Side-chain substitutions in an antibody Fv modelled against a polymerase beta nucleotidyltransferase domain

The starting design was an antibody Fv set against a largely helical surface of its target, a polymerase beta nucleotidyltransferase domain-containing protein from a Spirochaetota bacterium. The sequence used may represent a single domain of that protein. All structures were computed rather than measured, and each change in binding reflects how a structure prediction model scored the variant's interface.

Target: MKGINDRLQVIKKALENEPLIELALVYGSTARGDYRPDSDADIAVAGKKKFSISTLADIAVRIEKQTGITIDIIDLYSSEGLILYESICGIPLVDNPPLRTEFTIKALGFKEDFLPQLNALKLERARRFSSGY

Starting design: VH: DVQLQESGPSLVKPSQTLSLTCSVTGDSFRIGFWSWIRKFPGNRLEYMGYVHSVGYTQYNPSLKSRISITRDTSKNQYYLDLNSVTTEDTATYYCANQFFDYWGQGTLVTVSA VL: DIVLTQSPATLSVTPGNSVSLSCRASQSVRKYLHWYQQKSHESPRLLIKAASILNSGIPSRFSGSGSGTDFTLSINSVETEDFGMYFCQQLSSYPYTFGGGTKLEIK

A model of the two together, with the target as the first chain:
């Protein structure tokens, strides 16, 4: 409860209105708390199966209309590598422990494959925050 | 190369609050879920709950009225408070990351009059 | 809560022999089950994730199988470094729960 800001709470309510969503996480700058007010909110979702492109787009439009926040939405079933890793480390606004476990294990399985990229990204982010890049 | 380490008192009196710290190093991402787990004498393990880096929490219902898990992201530390302890809370306490592939070494807390 | 029952409680083995450890769930956890090793005075070490997937850095003599309610951890040709406690954990239903453990000891 504490630590969920008004932006997250509005998004959470919109996600709860989506009957096909069984797992939804906010990730990226919104999850880290270092977003600008006009930034997109990065949302990762999963249903019982992979969403079609049109279904996913319709969900995003409905959330945007309800919240006034621009949504960048991805399907966890089609996600891999660093994006999947970052997504599953996000805040579960609609939680489903079995599904979250499934994608957490998948992300862990990619860890060795993207560890060099992850280390490079960590160094770049540290340099940007300290030097203003 | 994430490392976790628990710290806090090894002895707590009944009815007091047990307070522990999990210090995390080597995680430049600084985001995710951080869990507390305890192991009782006799090797029974209990998942206690988690805190997300931004403060979102979920607790084992068996502990809900007594447990608080918090964080200080500037120190990259995560805290366990367990209120109104009894001798049945004597256990080794661990913190772990979201993937359960990194655990602290554990700290034994004895609750005794 | 989902109860995980591990058997046997203690297993004595001569190094070089193979063993199997059982974990049975009170209801289906599908494949959402991890296996851990814990040696004396050490933290748990993740061995097997999702019933059958070997964690990075774990020797190939370890393997896992099963789904639903019946799971097995197998150690082919036990080495002296393998002695210790073994736990299963389900991640299918909150709160997550652990089995009571199997102690693997030298015969």
């Amino acid at each position: 409860m504490k630590g969920i800001n008004d932006r997250l709470q509005v998004i959470k309510k919109a996600l709860e209105n989506e009957p096909l969503i069984e797992l939804a996480l906010v990730y990226g700058s919104t999850a880290r708390g270092d977003y600008r007010p006009d930034s997109d909110a990065d949302i990762a979702v999963a249903g019982k199966k992979k969403f079609s492109i049109s279904t996913l787009a319709d969900i995003a439009v409905r959330i945007e209309k309800q919240t006034g926040i621009t949504i960048d939405i991805i399907d966890l079933y089609s996600s891999e590598g660093l994006i999947l890793y970052e997504s599953i480390c996000g805040i579960p606004l609609v939680d489903n422990p079995p599904l979250r476990t499934e994608f957490t294990i998948k992300a862990l399985g990619f860890k060795e494959d993207f560890l060099p990229q992850l280390n490079a990204l960590k160094l770049e982010r540290a340099r940007r925050f300290s030097s203003g890049y | 190369d994430v490392q976790l380490q628990e710290s806090g008192p090894s002895l707590v009196k009944p009815s007091q609050t047990l307070s522990l710290t999990c210090s995390v190093t080597g995680d430049s991402f600084r985001i995710g879920f951080w869990s507390w787990i305890r192991k009782f004498p006799g090797n029974r393990l209990e998942y206690m709950g988690y805190v997300h880096s931004v403060g979102y929490t979920q607790y084992n219902p068996s502990l809900k009225s007594r447990i608080s898990i918090t964080r200080d992201t500037s120190k990259n530390q995560y805290y366990l408070d367990l209120n109104s302890v009894t001798t049945e809370d004597t256990a080794t306490y661990y913190c772990a990351n979201q993937f359960f592939d990194y655990w602290g070494q554990g700290t034994l807390v004895t609750v005794s009059a | 809560d989902i109860v995980l029952t591990q058997s046997p409680a203690t297993l004595s083995v001569t190094p070089g022999n193979s063993v199997s450890l059982s974990c049975r769930a009170s209801q289906s956890v599908r494949k959402y089950l991890h296996w851990y090793q814990q040696k004396s005075h050490e933290s748990p070490r993740l061995l097997i994730k999702a019933a059958s997937i070997l964690n990075s850095g774990i020797p190939s003599r370890f393997s896992g199988s099963g789904s639903g309610t019946d799971f097995t951890l197998s150690i082919n040709s036990v080495e002296t470094e393998d002695f210790g406690m073994y736990f299963c954990q389900q991640l299918s239903s909150y709160p997550y729960t652990f089995g009571g453990g199997t102690k693997l000891e030298i015969k």

Numbering is sequential along each chain. Antibody residues are marked VH or VL, and unmarked residues belong to the target.

In CDR-H3, VH Phe99 lay against Tyr85, Ile88, Cys89, Thr104 and Leu108, flanked by VH Gln98, which hydrogen-bonded to the Ile88 backbone, and VH Asp101, which formed a salt bridge with Lys111. CDR-H2 covered Ile91, with VH His52 bonding to the backbone of Cys89 and Gly90. In CDR-H1, VH Ile31 rested on Ala31 and Arg32, and VH Phe33 on Pro92. The light chain made hydrogen bonds from VL Tyr32 to Glu102, from VL Ser56 to Glu112 and from the VL Leu91 backbone to Thr101.

Step 1 combined VH I31L with VH Y50D and left predicted binding about the same, so the starting design was retained. VH Leu31 kept the isoleucine's contacts with Ala31 and Arg32 and also reached Cys89. VH Tyr50 in CDR-H2 had only grazed Asp95 and Arg100, and the aspartate made no lasting contact. A conservative exchange and the loss of a marginal contact were evidently tolerated together.

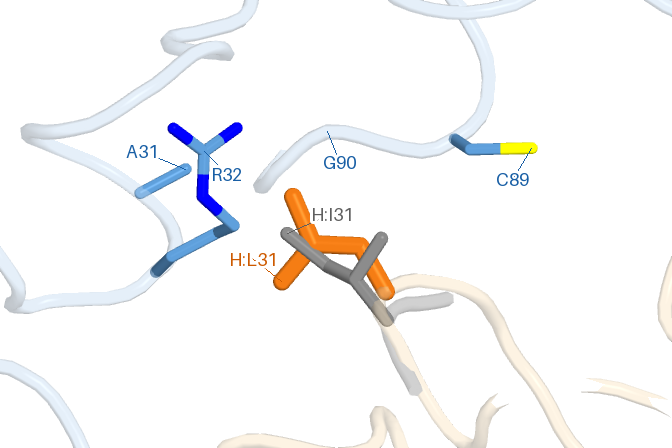
VH I31L beside target Ala31, Arg32, Cys89 and Gly90, with the old side chain in gray, the new one in orange and target residues in blue. In every panel, a dashed line is a polar contact in that particular model; some don't hold up in repeat predictions, and the text doesn't count them.

In step 2, VH F99L with VL S92Y was strongly disfavored by the calculation. The model could no longer place the antibody with confidence, so there were no new contacts to interpret. Leucine is hydrophobic but lacks the broad ring that had stretched from Tyr85 to Leu108. The tyrosine also added bulk to CDR-L3, where VL Ser92 had merely brushed Pro98, and either change could have been responsible.

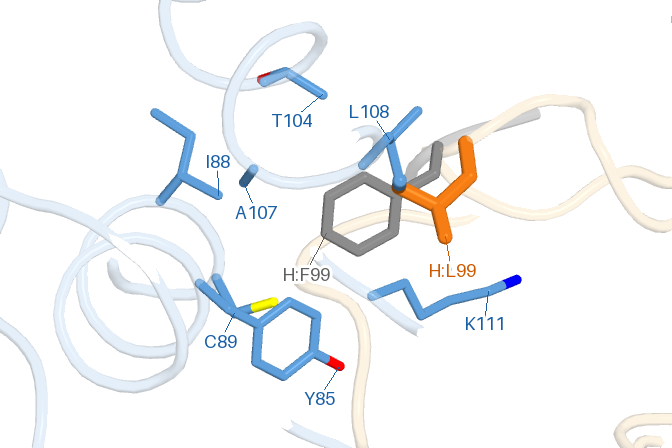
VH F99L with target Tyr85, Ile88, Cys89, Thr104, Leu108 and neighboring residues.

Step 3 paired VH F29G with VH F99Q and gave a far poorer predicted binder, again without a reliable binding mode. Glutamine offered a polar amide to the mostly nonpolar patch that VH Phe99 had covered. VH Phe29 had scarcely reached Arg125, although glycine in its place might have loosened CDR-H1.

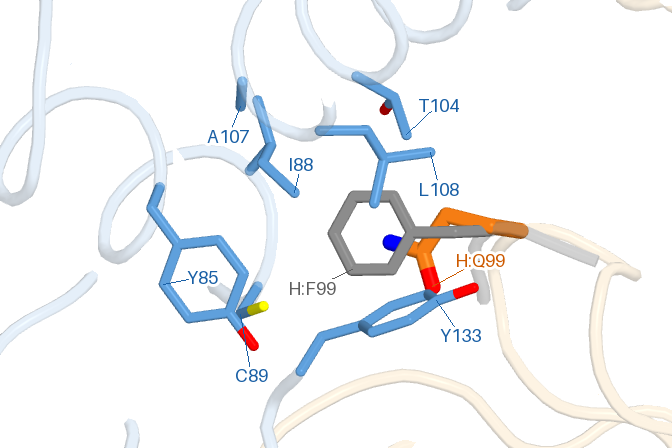
VH F99Q with target Tyr85, Ile88, Cys89, Thr104, Leu108 and neighboring residues.

VH G26R and VH Q98E, in step 4, ranked much lower than the starting design. No dependable complex emerged. VH Gln98 had packed against Cys89 and bonded to the Ile88 backbone, and glutamate, though similar in shape, cannot donate a hydrogen bond to a carbonyl when charged. That was a plausible cause, but arginine may also have disturbed CDR-H1 at VH Gly26, which had made only glancing contact with Lys122.

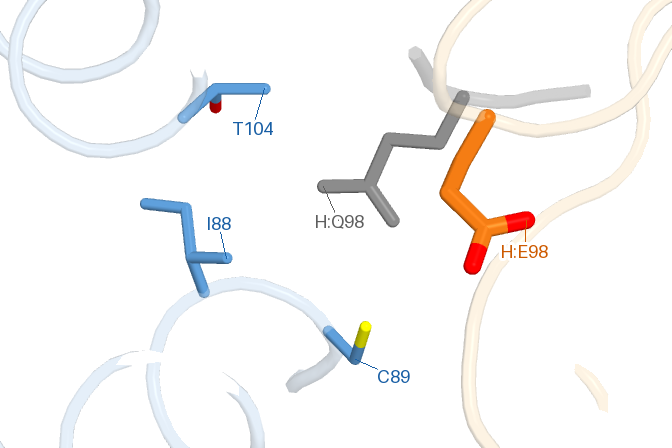
VH Q98E with target Ile88, Cys89 and Thr104.

Step 5 joined VH Y50R to VH F99L, and the variant was far inferior by the score. Its placement on the target was uncertain. Arginine put a positive charge at a position near Arg100, which may have contributed. However, leucine had now given the same result with different partners, pointing toward the loss of the VH Phe99 ring.

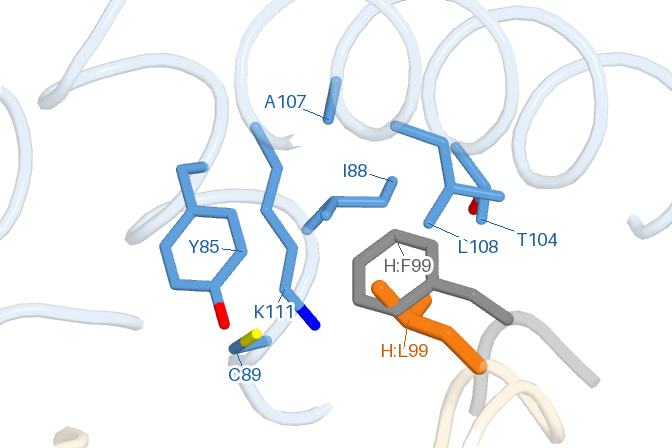
VH F99L with target Tyr85, Ile88, Cys89, Thr104, Ala107, Leu108 and Lys111.

In step 6, VH Y50H with VH F99T was predicted to impair binding severely. The model found no convincing arrangement of the partners. Histidine replaced a tyrosine that had hardly engaged the target, so the likelier cause was threonine, which is short and partly polar and could cover little of the surface between Ile88 and Leu108.

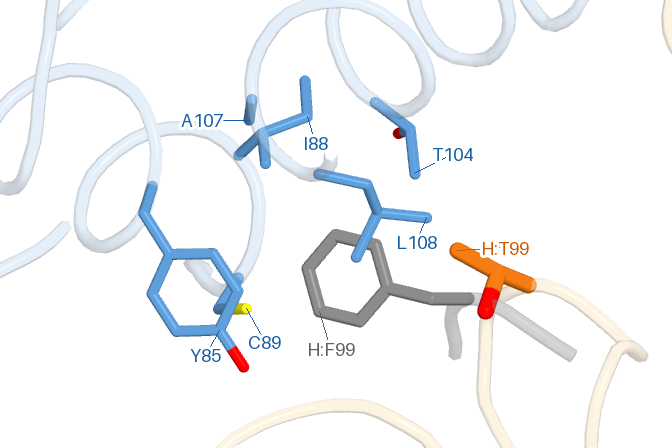
VH F99T with target Tyr85, Ile88, Cys89, Thr104, Ala107 and Leu108.

Step 7 introduced VH Y56W and VL Y32F, which were favored by the calculation and carried forward in the best design so far. In CDR-H2, VH Tyr56 had packed against Ile4, Ile91 and Pro92, whereas the larger tryptophan lay across Leu8, Ile91 and Leu93, an aliphatic surface well suited to an indole. In CDR-L1, VL Phe32 gave up the hydrogen bond to Glu102 but packed along Pro98, Thr101, Glu102 and Ile105. VH Phe99 also gained contact with Lys111. Better nonpolar packing probably outweighed the lost bond, although the gain could not be assigned to either substitution.

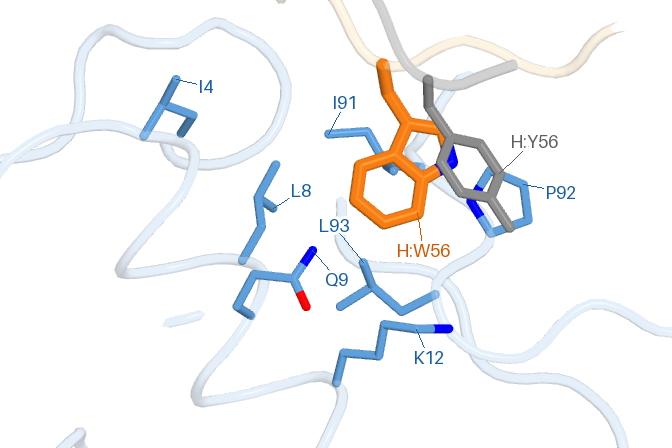
VH Y56W with target Ile4, Leu8, Lys12, Ile91, Pro92, Leu93 and their surroundings.

In step 8, VH F33E with VL Y94N ranked lower than the best design so far. VH Glu33 formed a salt bridge with Arg100 but lost the phenylalanine's packing on Pro92. In CDR-L3, VL Asn94 remained as peripheral as the tyrosine, just skimming Asp95 and Pro97. The new charge pair may not have repaid the cost of removing a ring and partly burying a carboxylate.

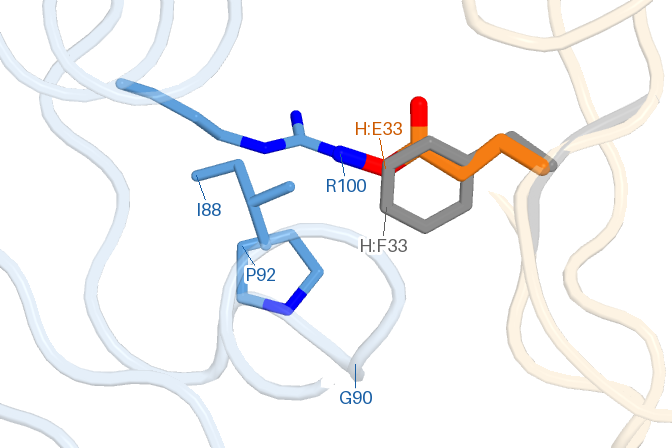
VH F33E with target Ile88, Gly90, Pro92 and Arg100.

VH W56L and VL L91Y, in step 9, produced a much poorer predicted binder. VH Leu56 touched Met1 and Pro92 instead of spanning Leu8, Ile91 and Leu93. VL Tyr91 packed on Thr101 and Ile105, but the backbone hydrogen bond to Thr101 disappeared. VL Phe32 also lost Pro98 and VH Phe99 lost Lys111, while VH Phe33 picked up Arg100. Both chains thus appeared to have shifted away from the fit reached in step 7.

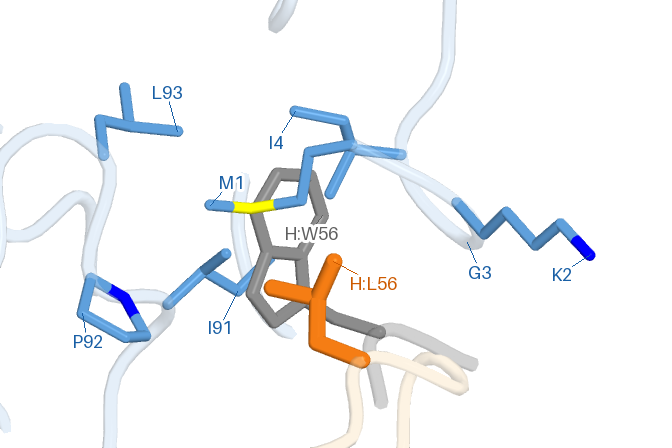
VH W56L with target Met1, Ile4, Ile91, Pro92, Leu93 and neighboring residues.

Step 10 combined the reversion VH W56Y with VH F99K and was heavily disfavored by the calculation. The antibody had no well-defined position on the target. Because VH Tyr56 had supported a complex in the starting design, the lysine was the stronger suspect, as it brought a positive charge to a hydrophobic patch bordered by Lys111.

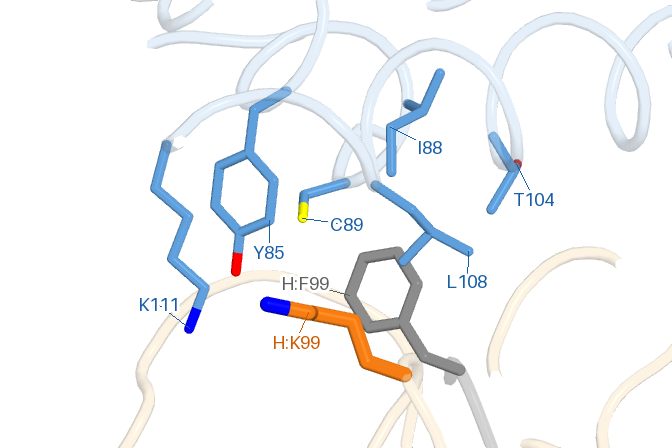
VH F99K with target Tyr85, Ile88, Cys89, Thr104, Leu108 and Lys111.

In step 11, VH I31F with VL L91M was inferior by the score. VH Phe31 contacted Arg32 and Cys89, as the isoleucine did in the best design so far, and VL Met91 preserved the backbone bond to Thr101. VH Trp56 gained Lys12 and VL Tyr96 bonded to Arg100, while VH Phe99 lost Lys111. These mixed changes did not clearly explain the decline.

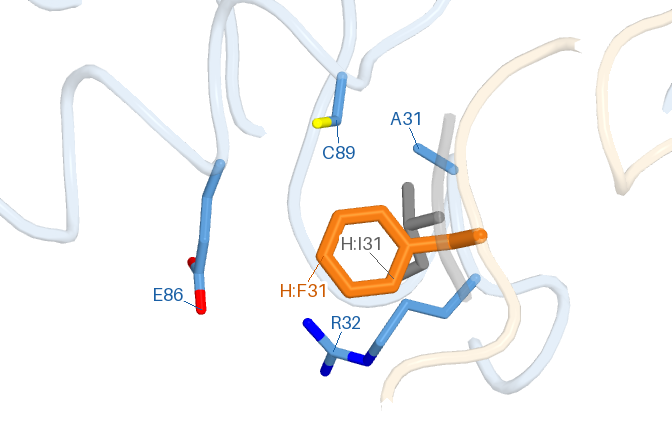
VH I31F with target Ala31, Arg32, Glu86 and Cys89.

Step 12 made VH F29L and VH I31K, which were predicted to improve binding and were both kept in the new best design so far. VH Lys31 no longer packed on Arg32, but it retained Cys89 and formed a salt bridge with Glu86. Lysine can lay its aliphatic stem on a surface while its amine reaches an acid, an option unavailable to isoleucine, leucine or phenylalanine. Nearby, VH Arg30 settled against Arg32, VH Phe33 reached Arg100 and VH Ser53 bonded to the Ala31 backbone, although VH Val54 left Ile91 and VH Phe99 left Cys89. Neither residue at VH position 29 made steady target contact. The salt bridge was the most direct explanation, but an effect of the leucine on loop shape could not be excluded.

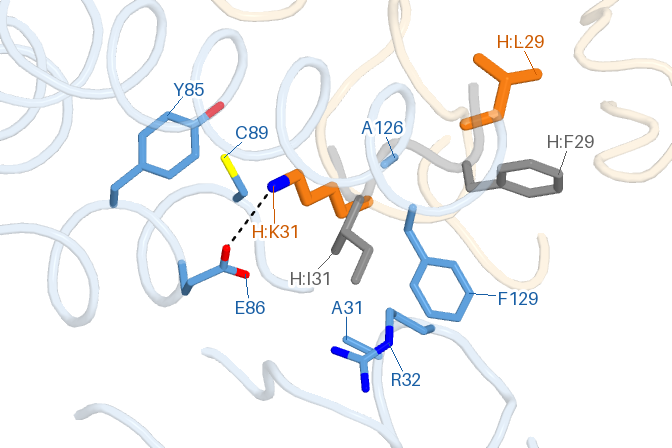
VH I31K and VH F29L with target Ala31, Arg32, Tyr85, Glu86, Cys89, Ala126 and Phe129.

In step 13, VH F33E with VL S92Y ranked far below the best design so far. The glutamate again paired with Arg100 at the expense of packing on Pro92, and VL Tyr92 turned a marginal contact with Pro98 into a firm one. Meanwhile the VH Lys31 salt bridge, the VH Ser53 hydrogen bond and the contact of VH Gln98 with Cys89 were lost. The local gains seemingly came with a poorer seating of the heavy chain.

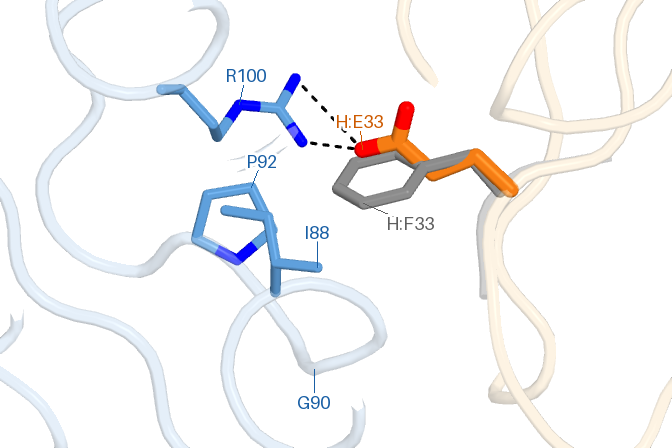
VH F33E with target Ile88, Gly90, Pro92 and Arg100.

VH R30W with VL L91M, in step 14, was predicted to impair binding greatly. The tryptophan hardly reached Arg32, against which VH Arg30 had packed, and VH Ser53 lost its bond to Ala31. VL Met91 kept the backbone bond to Thr101, and VL His34 gained contact with Ile105. Weaker anchoring around Ala31 and Arg32 may have mattered, but the methionine had also accompanied the decline in step 11 and could have shared the responsibility.

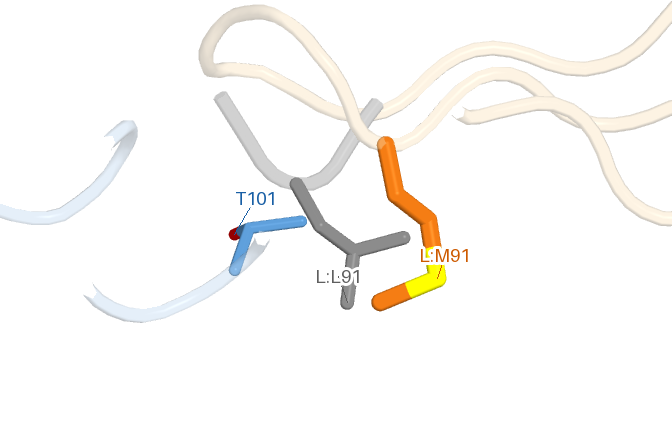
VL L91M with target Thr101.

Step 15 paired VH F33E with VL N55H and was markedly inferior by the score. In CDR-L2, VL His55 packed against and hydrogen-bonded to Glu112, which the asparagine had only approached. VH Glu33 once more traded ring packing for a salt bridge with Arg100, while VH Lys31 lost Glu86 and VH His52 lost its bond to Cys89 and its packing on Gly90. Glutamate at this position had now ranked lower with every partner, suggesting that the phenylalanine helped hold the heavy-chain loops against the target.

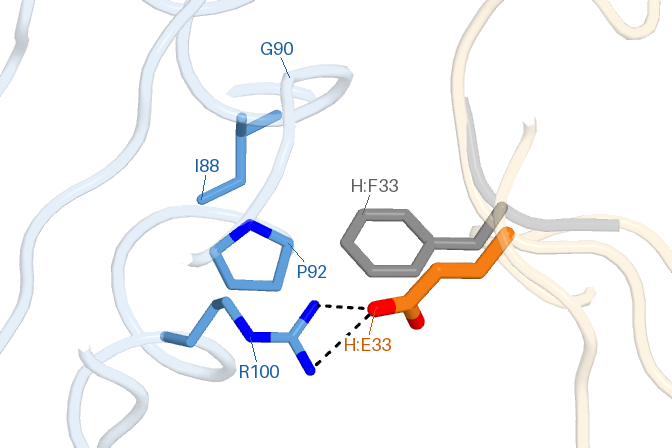
VH F33E with target Ile88, Gly90, Pro92 and Arg100.

In step 16, VL S92Y and VL Y94N yielded a substantially poorer predicted binder. VL Tyr92 packed on Pro98, whereas VL Asn94 lost the tyrosine's slight contact with Pro97. Although both substitutions lay in CDR-L3, the heavy chain lost the VH Lys31 salt bridge and the VH Ser53 hydrogen bond, and VH Trp56 moved from Leu8 to Ile4. As in step 13, added bulk at VL position 92 may have tilted the whole Fv.

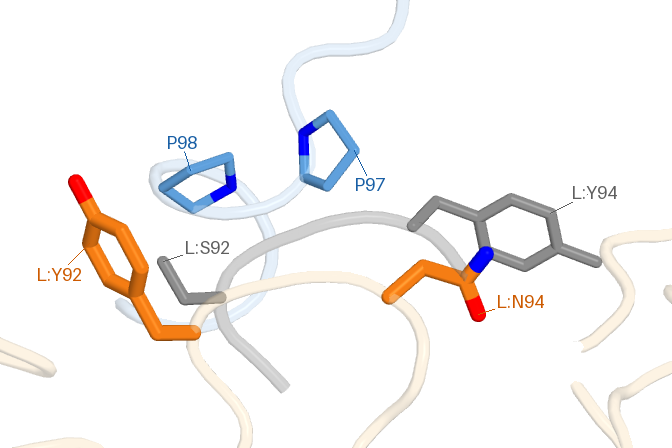
VL S92Y and VL Y94N with target Pro97 and Pro98.

The best design overall was that of step 12, carrying VH F29L, VH I31K, VH Y56W and VL Y32F. It ranked far higher than the starting design, and its interface was predicted with confidence.

Final design: VH: DVQLQESGPSLVKPSQTLSLTCSVTGDSLRKGFWSWIRKFPGNRLEYMGYVHSVGWTQYNPSLKSRISITRDTSKNQYYLDLNSVTTEDTATYYCANQFFDYWGQGTLVTVSA VL: DIVLTQSPATLSVTPGNSVSLSCRASQSVRKFLHWYQQKSHESPRLLIKAASILNSGIPSRFSGSGSGTDFTLSINSVETEDFGMYFCQQLSSYPYTFGGGTKLEIK

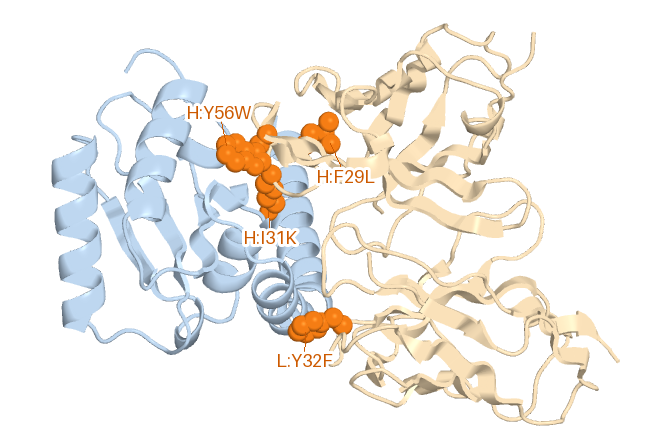
The final complex, with the target in pale blue, the antibody in pale orange and side chains that differ from the start as orange spheres.

Taken together, the predictions favored aromatic side chains on the target's nonpolar patches: VH Phe99 between Tyr85, Ile88 and Leu108, VH Phe33 on Pro92 and Arg100, VH Trp56 across Leu8, Ile91 and Leu93, and VL Phe32 along Pro98 to Ile105. The preferred design supported these with hydrogen bonds from VH Gln98, VH His52 and VH Ser53 to the target backbone, and from the VL Leu91 backbone to Thr101. It also paired charges with Glu86 (VH Lys31), Lys111 (VH Asp101), Glu102 (VL Arg30) and Glu112 (VL Lys49). Since substitutions were always made in pairs, individual preferences remained inferences. The predictions argued most consistently against nonaromatic residues at VH position 99, glutamate at VH position 33, tyrosine at VL position 92 and replacement of VL Leu91, and more tentatively against glutamate at VH position 98 and leucine at VH position 56. New salt bridges were favored when they accompanied existing packing, and disfavored when they came at the cost of an aromatic contact.